Client: The target is the bacterial ribosome-associated translation inhibitor RaiA: MLQITVTARHFKAPEELHTAIEQELQKLRRFYPGPLKAHIVLEEERGFKHVEILLNADGEEFVVKEKGDSYIAALNRAVDILVRQLRKQKTRRQGR

The starting binder is this nanobody: EVQLVESGGGLVQAGGSLRLSCVASGITISDNSLAWYRQPPGNERDWVATINGDITMYADSVKGRFTVSRDNAKNTLYLQMNSLEPEDTATYYCWDRNNKIWGQGTLVTVSS

Predicted complex (target, then binder):
């Protein structure tokens, strides 16, 4: 189960952005089969698109912040970082 | 031939609950990304919630009050709306992203 909450500050996020959020965060299921809760904050500041992801995986919290010229590009980078963090957690649990 | 039909709207007092249904015909929705949108009077259509498999997404304004779900045997999408507020007054539409079709809408009016 993956539950997502989306906050788009001062704008209405278009359907393609909601689709991208759904598709990108679905990737996390491959690296963490347990319950996931994510909060996505979308905000434009000084011409940059900011994506913040607060991820809770079985009580452990991860926070990633990225920015770019598009929300989709920033989102892709943020999720890639979360995937690496989840893989590192799995490695610690299983040892090296 | 392919259509989504919403139902369950109506007049409800603030603090009340409603369950909206969206029945699909001519297509199977079980593997699709499905969403609820709403259009308040005089305003743009706003995203409310999305469901795809075991993934659920919610706008922050409805988190904790609304629950999206589906019944694959009935080919139906649901929106359970609890703790309704006057600001939830809108026409509610279902959306199937995979087939790119909208329902015709069901009106929800929340009175104080």
């Amino acid at each position: 189960m993956l539950q997502i909450t989306v906050t788009a500050r001062h704008f209405k996020a278009p359907e393609e952005l909601h689709t991208a959020i759904e598709q990108e965060l679905q990737k996390l299921r491959r690296f963490y089969p347990g319950p996931l809760k994510a909060h996505i904050v979308l905000e434009e500041e000084r011409g940059f698109k900011h994506v913040e992801i607060l991820l809770n995986a079985d009580g452990e919290e991860f926070v990633v912040k990225e920015k770019g010229d598009s929300y989709i590009a920033a989102l892709n980078r943020a999720v890639d970082i979360l995937v690496r963090q989840l893989r590192k957690q799995k490695t610690r649990r299983q040892g090296r | 031939e392919v259509q989504l039909v919403e139902s369950g709207g109506g007049l409800v007092q603030a603090g009340g609950s409603l369950r909206l249904s969206c029945v699909a015909s001519g297509i199977t929705i079980s593997d699709n990304s499905l969403a609820w949108y709403r259009q308040p009077p005089g305003n743009e259509r706003d995203w409310v919630a999305t469901i795809n498999g075991d993934i659920t997404m919610y706008a922050d304004s409805v988190k904790g009050r609304f629950t999206v779900s589906r019944d694959n045997a009935k080919n139906t999408l649901y929106l359970q709306m609890n703790s309704l507020e006057p600001e939830d007054t809108a026409t509610y539409y279902c959306w199937d992203r995979n087939n790119k079709i909208w329902g015709q809408g069901t009106l929800v009016t929340v009175s104080s």

Where does it sit?

Consultant: Its CDR2 pairs backbone to backbone with the target's first strand, at Leu2, Ile4 and Val6. Binder side chains also reach the neighboring helix, from Glu15 to Arg29, and loop residues Met1 and Lys12. Numbering runs sequentially along each chain, without an antibody scheme. All structures and binding effects here are computed and would need confirming by experiment.

Client: The binder's Met57, in CDR2, rests against the target's Ile4, His18, Ile21 and Glu22. Is binding lost with Met57→Asn?

Consultant: Yes, predicted binding declines sharply, and the mutant has no reliable docking position. Asparagine is shorter and polar, so it probably cannot fill the partly greasy space between strand and helix.

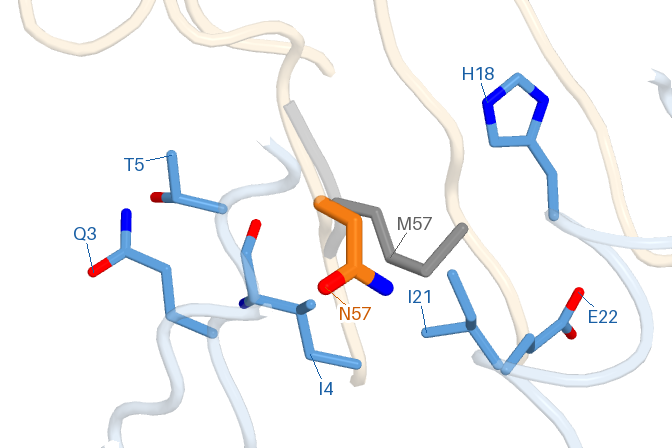
Met57→Asn overlaid on the earlier pose near Ile4, His18, Ile21 and Glu22, with the old side chain gray, the new one orange and target residues blue. These views use one predicted model apiece and draw its polar contacts as dashes; the discussion ignores those that don't recur across predictions.

Client: Next door, Thr56 makes backbone hydrogen bonds with the target's Leu2 and Ile4. Rank Thr56→Ile against the parent sequence, meaning the best so far: which binds more strongly?

Consultant: The mutant appears stronger in the prediction and becomes the parent sequence. Ile56 keeps those bonds and adds contact with the target's Met1, while the binder's Trp95 meets Glu15. The extra nonpolar contact may help, though that is only an inference.

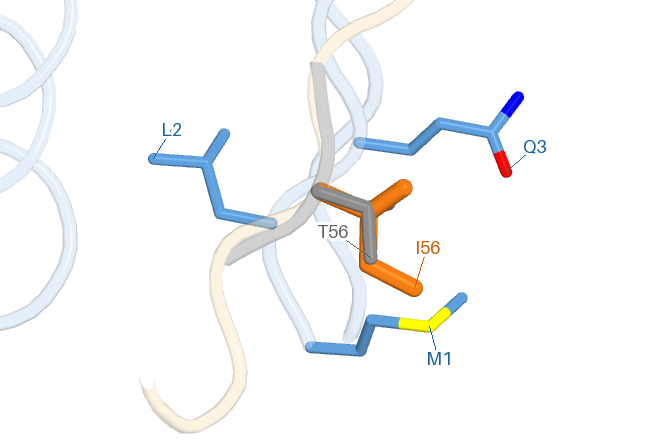
Thr56→Ile beside the target's Met1, Leu2 and Gln3.

Client: In CDR3, Arg97 now lies against the target's Thr19, hydrogen-bonds to it and forms a salt bridge with Glu22. Which binds more tightly, the Arg97→Asp mutant or the parent sequence?

Consultant: The parent sequence does, by a wide predicted margin. The mutant finds no convincing pose. Aspartate lacks arginine's reach and brings negative charge toward a helix already carrying Glu15 and Glu22, which likely repels it.

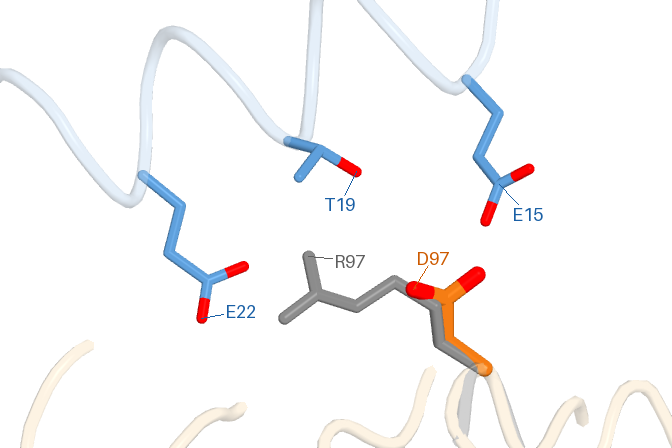
Arg97→Asp overlaid on the earlier pose, with the target's Glu15, Thr19 and Glu22.

Client: In the parent sequence, Met57 touches the target's Ile4, His18 and Glu22. Any binding penalty from Met57→Leu?

Consultant: Yes, a large predicted penalty. Leu57 touches Ile4, Ile21 and Glu22 but misses His18, and the binder's Asn52 stops packing against Glu22. New bonds from the binder's Tyr37 and Arg97 to Glu15 don't compensate. Being hydrophobic seems insufficient here; methionine's long, flexible, unbranched shape probably matters too.

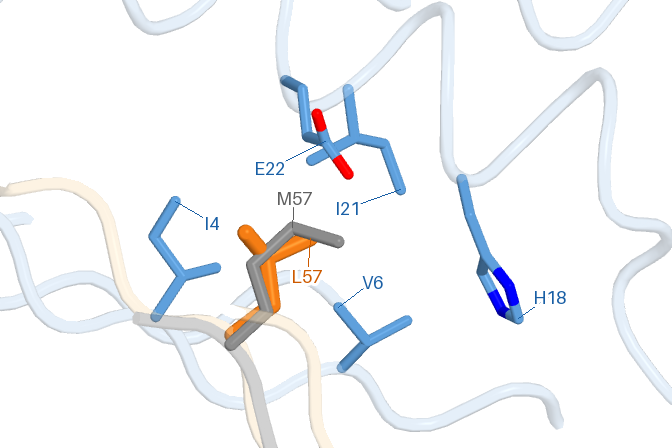
Met57→Leu among the target's Ile4, Val6, His18, Ile21 and Glu22.

Client: Ala59, in CDR2, only grazes the target's Thr5 and Val6. Is binding lost with Ala59→Val?

Consultant: No, predicted binding improves, and Val59 joins Ile56 in the parent sequence. Valine still only brushes those residues, although the binder's Asp46 regains packing against the target's Lys12. The contacts don't really explain the gain. Valine favors strand conformations, so it may steady this stretch.

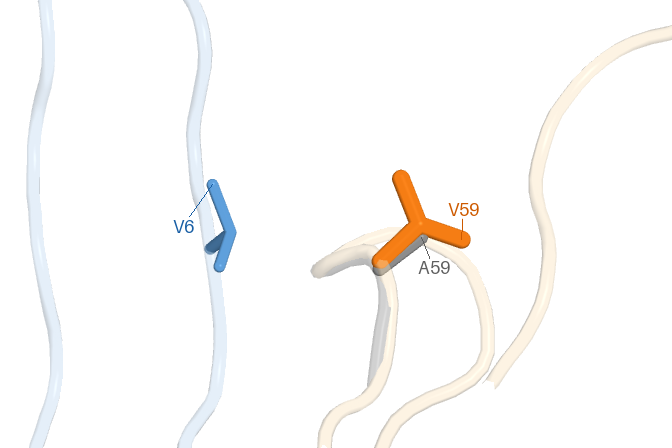
Ala59→Val near the target's Val6.

Client: Arg97 still engages the target's Thr19 and Glu22. How does Arg97→Ser rank against the parent sequence?

Consultant: The parent sequence is predicted to bind far more strongly, and the mutant cannot be placed with confidence. Serine is neutral, so repulsion alone cannot account for trouble at this position. Losing the long, positive side chain is the likelier common cause.

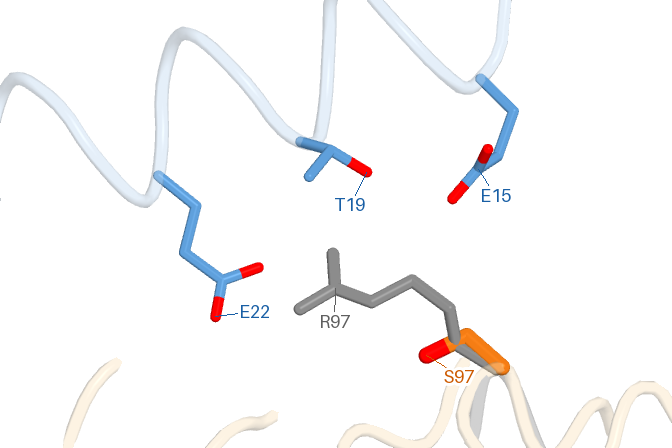
Arg97→Ser overlaid on the earlier pose, with the target's Glu15, Thr19 and Glu22.

Client: Asn52, in CDR2, sits against the target's Glu22 and hydrogen-bonds to it. Compare Asn52→His with the parent sequence: which binds more tightly?

Consultant: The parent sequence is expected to be much tighter. No dependable complex emerges for the mutant. Histidine can donate a hydrogen bond too, but its ring may be too bulky or wrongly angled for this spot.

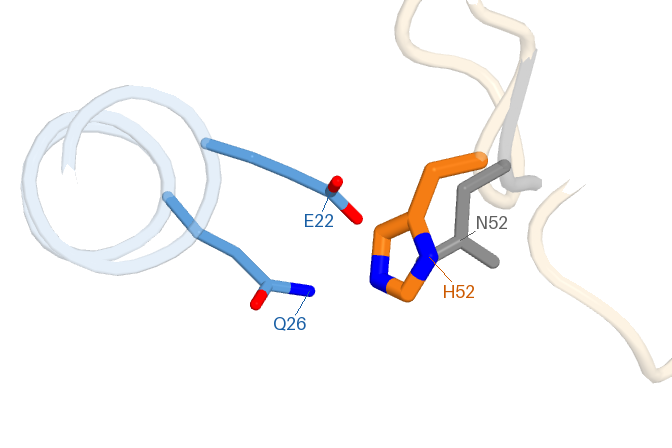
Asn52→His overlaid on the earlier pose, facing the target's Glu22 and Gln26.

Client: Ile55, also in CDR2, nestles against the target's Leu2, Glu22 and Gln26. Any penalty from Ile55→Phe?

Consultant: Yes, a heavy computed penalty. Phe55 keeps those partners and adds Ile4, and the binder's Ser33 hydrogen-bonds to Glu22. However, Asp54 loses its packing on the target's Met1, Met57 comes off Glu22, and Arg97 loses its hydrogen bond to Thr19. The ring probably makes room for itself at its neighbors' expense.

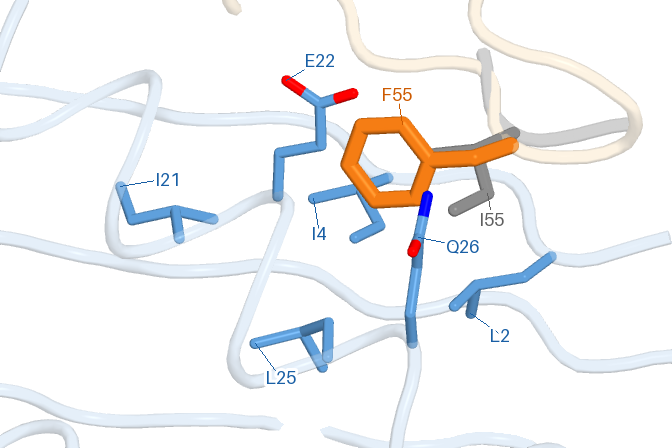
Ile55→Phe among the target's Leu2, Ile4, Glu22 and Gln26.

Client: Ile56 touches the target's Met1 and pairs with the backbone of Leu2 and Ile4. Is binding lost by reverting it, Ile56→Thr?

Consultant: No, predicted binding is preserved, and the parent sequence keeps Ile56. The backbone bonds stay while the Met1 contact goes. With Val59 present that contact appears dispensable, which argues against crediting it too firmly for the earlier gain.

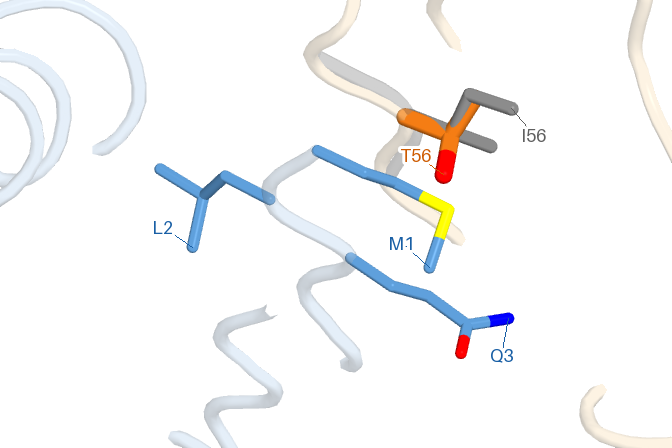
Ile56→Thr beside the target's Met1, Leu2 and Gln3.

Client: Back to Ile55 and its contacts with the target's Leu2, Glu22 and Gln26. Which ranks stronger, Ile55→Lys or the parent sequence?

Consultant: The parent sequence, by far, in the prediction. The mutant's placement is uncertain. Lysine might seem a partner for Glu22, but it would put a charge beside nonpolar Leu2 and near Arg29. Taken with phenylalanine, this suggests a need for a compact hydrophobic side chain.

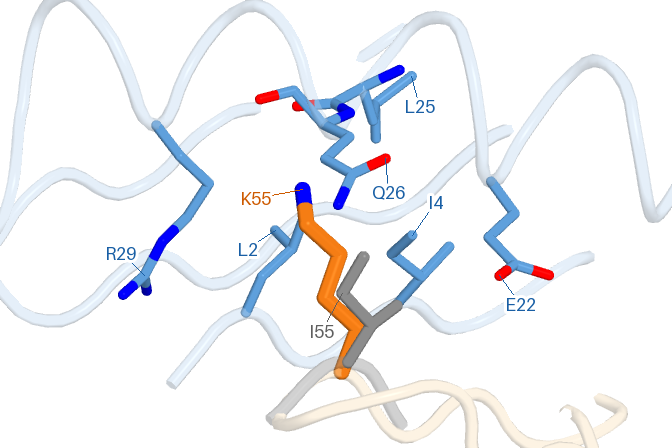
Ile55→Lys overlaid on the earlier pose, near the target's Leu2, Glu22, Gln26 and Arg29.

Client: Trp95, in CDR3, makes only glancing contact with the target's Glu15. Compare Trp95→Lys with the parent sequence: which binds more tightly?

Consultant: Neither; they look equivalent as modelled, so Trp95 stays. Lys95 forms a salt bridge with Glu15, as does the binder's Arg97, and Tyr37 adds a hydrogen bond to it. Meanwhile Arg97 stops packing against Thr19. Charge pairs at an exposed edge may barely repay the water they displace.

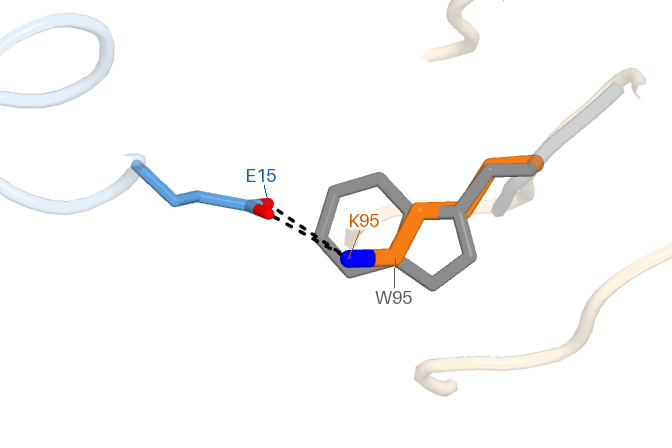
Trp95→Lys near the target's Glu15.

Client: Met57 still lies against the target's Ile4, His18 and Glu22. Any penalty from Met57→Asp?

Consultant: Yes, a severe predicted one, with no trustworthy pose. Like asparagine, aspartate is short and polar, and it also brings a negative charge close to Glu22. It probably leaves the space poorly filled and electrostatically unfavorable.

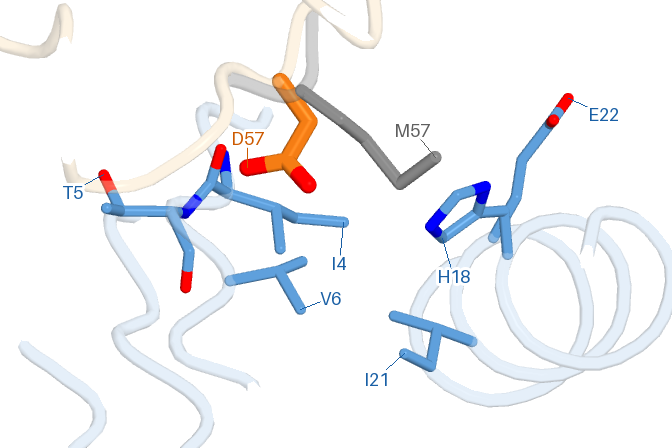
Met57→Asp overlaid on the earlier pose, among the target's Ile4, His18, Ile21 and Glu22.

Client: Asp54, in CDR2, touches the target's Met1, hydrogen-bonds to the backbone of Met1 and Leu2, and forms a salt bridge with Arg29. Is binding lost with Asp54→Phe?

Consultant: Yes, predicted binding falls steeply. Phe54 retains only the backbone bond to Leu2. Elsewhere the binder's Tyr37 and Arg97 engage Glu15 and Met57 reaches Ile21, while Arg97 loses its packing on Thr19. The likely cost is the missing carboxylate, which suits both Arg29 and the start of the target's chain.

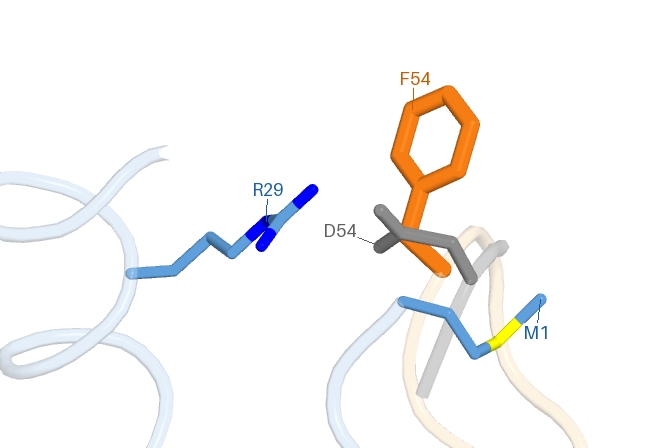
Asp54→Phe with the target's Met1 and Arg29.

Client: Asn52 still packs and hydrogen-bonds with the target's Glu22. Rank Asn52→Tyr against the parent sequence.

Consultant: The parent sequence is computed to bind much more strongly, and the mutant has no well-defined docking position. Tyrosine, like histidine, offers a hydrogen-bond donor on a ring. Both results suggest that the donor needs to be small.

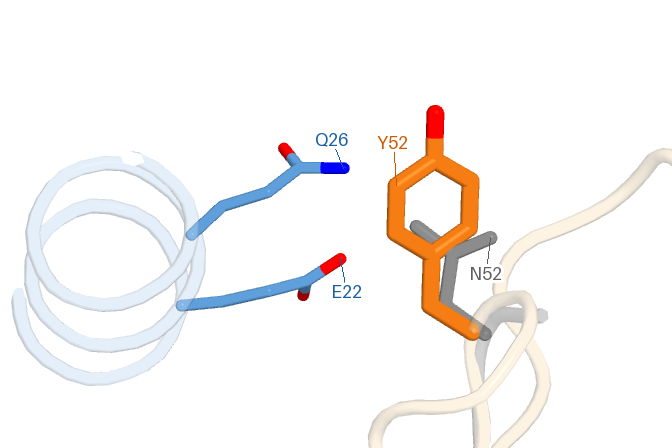
Asn52→Tyr overlaid on the earlier pose, facing the target's Glu22 and Gln26.

Client: Ile56 has its Met1 contact and its backbone bonds to the target's Leu2 and Ile4. Which binds more tightly, Ile56→Val or the parent sequence?

Consultant: Neither; the predictions are about level, and Ile56 remains. Val56 keeps the backbone bonds and touches Gln3 instead of Met1, while the binder's Met57 picks up Ile21. Threonine, isoleucine and valine are all beta-branched and suit strands, so backbone pairing is probably this position's main job.

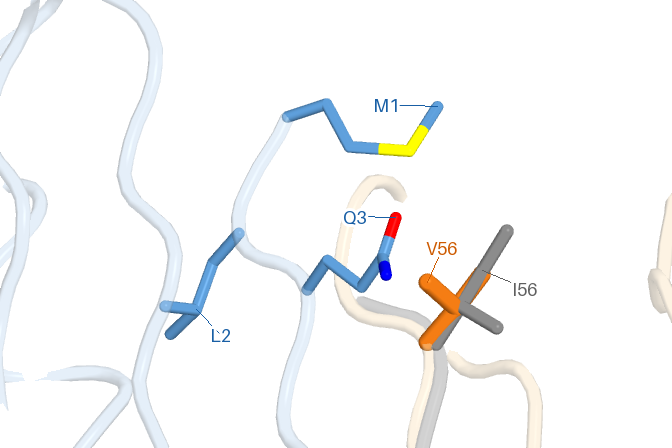
Ile56→Val beside the target's Met1, Leu2 and Gln3.

Client: Arg97 holds the target's Thr19 and Glu22. Any penalty from Arg97→Asp now that the parent sequence carries Val59?

Consultant: Yes, the predicted penalty is again large, and again no credible pose appears. Whatever Val59 contributes, it doesn't seem to offset reversing the charge opposite this acidic helix.

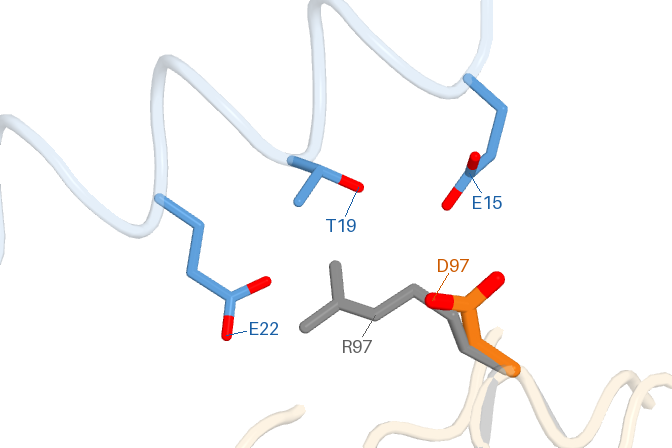
Arg97→Asp overlaid on the Val59 parent's pose, with the target's Glu15, Thr19 and Glu22.

Client: Asp54 bonds to the target's Met1, Leu2 and Arg29. Is binding lost with Asp54→Trp?

Consultant: Yes, predicted binding drops a long way. Trp54 keeps the Leu2 backbone bond and leans on Gln26 and Arg29, but the salt bridge and Met1 contacts vanish. The binder's Asn52, Met57 and Arg97 lose packing on Glu22, His18 and Thr19 respectively, while Ile55 gains Ile4, and Tyr37 and Arg97 engage Glu15. As with phenylalanine, aromatic bulk seems a poor substitute for the charge.

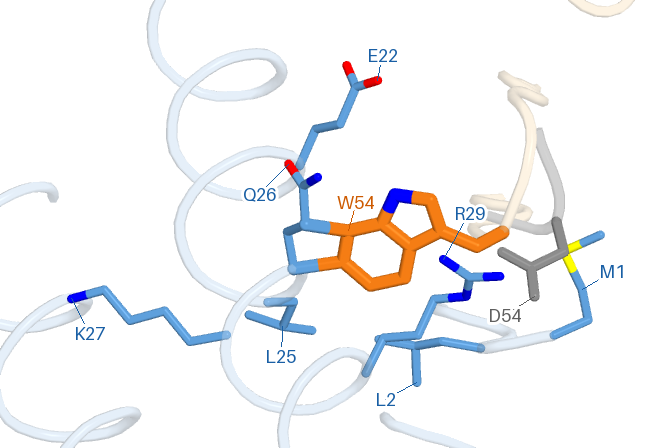
Asp54→Trp near the target's Met1, Leu2, Gln26 and Arg29.

Client: Arg97 has its hydrogen bond and packing with the target's Thr19 and its salt bridge with Glu22. How does Arg97→Ile rank against the parent sequence?

Consultant: The parent sequence is far stronger in the prediction, and the mutant settles into no reliable pose. Isoleucine could offer packing but neither polar interaction. With acidic, neutral polar and hydrophobic replacements all faring badly, arginine's charge and reach look important.

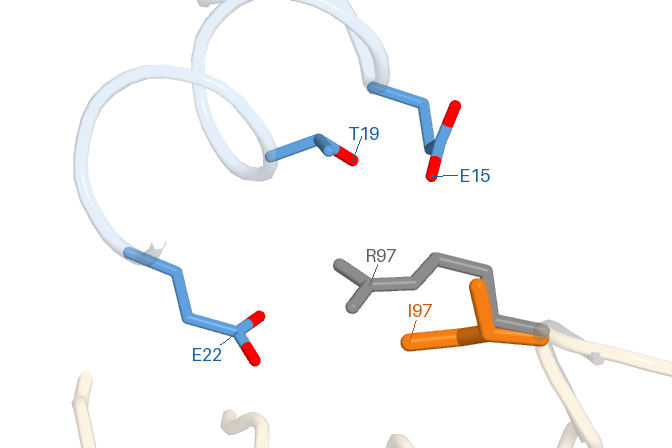
Arg97→Ile overlaid on the earlier pose, with the target's Glu15, Thr19 and Glu22.

Client: Which design is best overall?

Consultant: The one carrying Thr56→Ile and Ala59→Val, which is predicted to bind better than the start and has a confidently modelled interface: EVQLVESGGGLVQAGGSLRLSCVASGITISDNSLAWYRQPPGNERDWVATINGDIIMYVDSVKGRFTVSRDNAKNTLYLQMNSLEPEDTATYYCWDRNNKIWGQGTLVTVSS

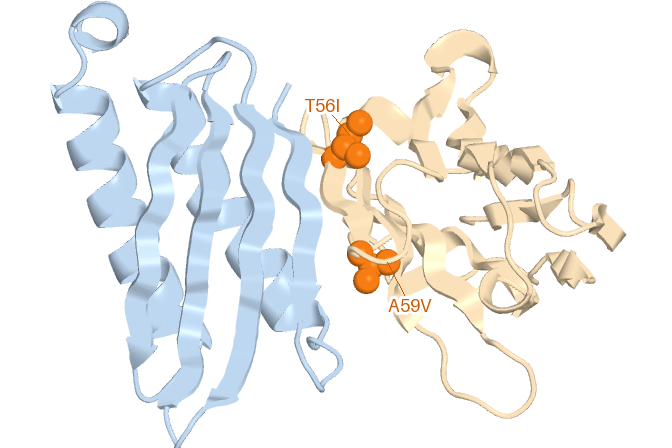
The final complex, with the target pale blue, the binder pale orange and the side chains that differ from the start as orange spheres.

Client: So what does this target want from a binder?

Consultant: The predictions favor a strand paired with the target's Leu2, Ile4 and Val6, through binder positions 54, 56, 58 and 60. Beta-branched residues suit 56, and valine beats alanine at 59.

The most sensitive side chains are those reaching the helix. The predictions favor aspartate at 54 for Arg29 and Met1, compact hydrophobic isoleucine at 55 against Leu2, and flexible methionine at 57 between Ile4 and His18. The target's Glu22 is best served by a small hydrogen-bond donor, Asn52, and a long positive partner, Arg97. Framework residues Asp46, Trp47 and Lys63 also make contact, but their importance is untested.

The swaps to avoid, on these predictions, are rings at 52, 54 or 55, lysine at 55, short polar residues or leucine at 57, and giving up the positive charge at 97. Extra bonds to the target's Glu15 come with no net gain in any of these mutants.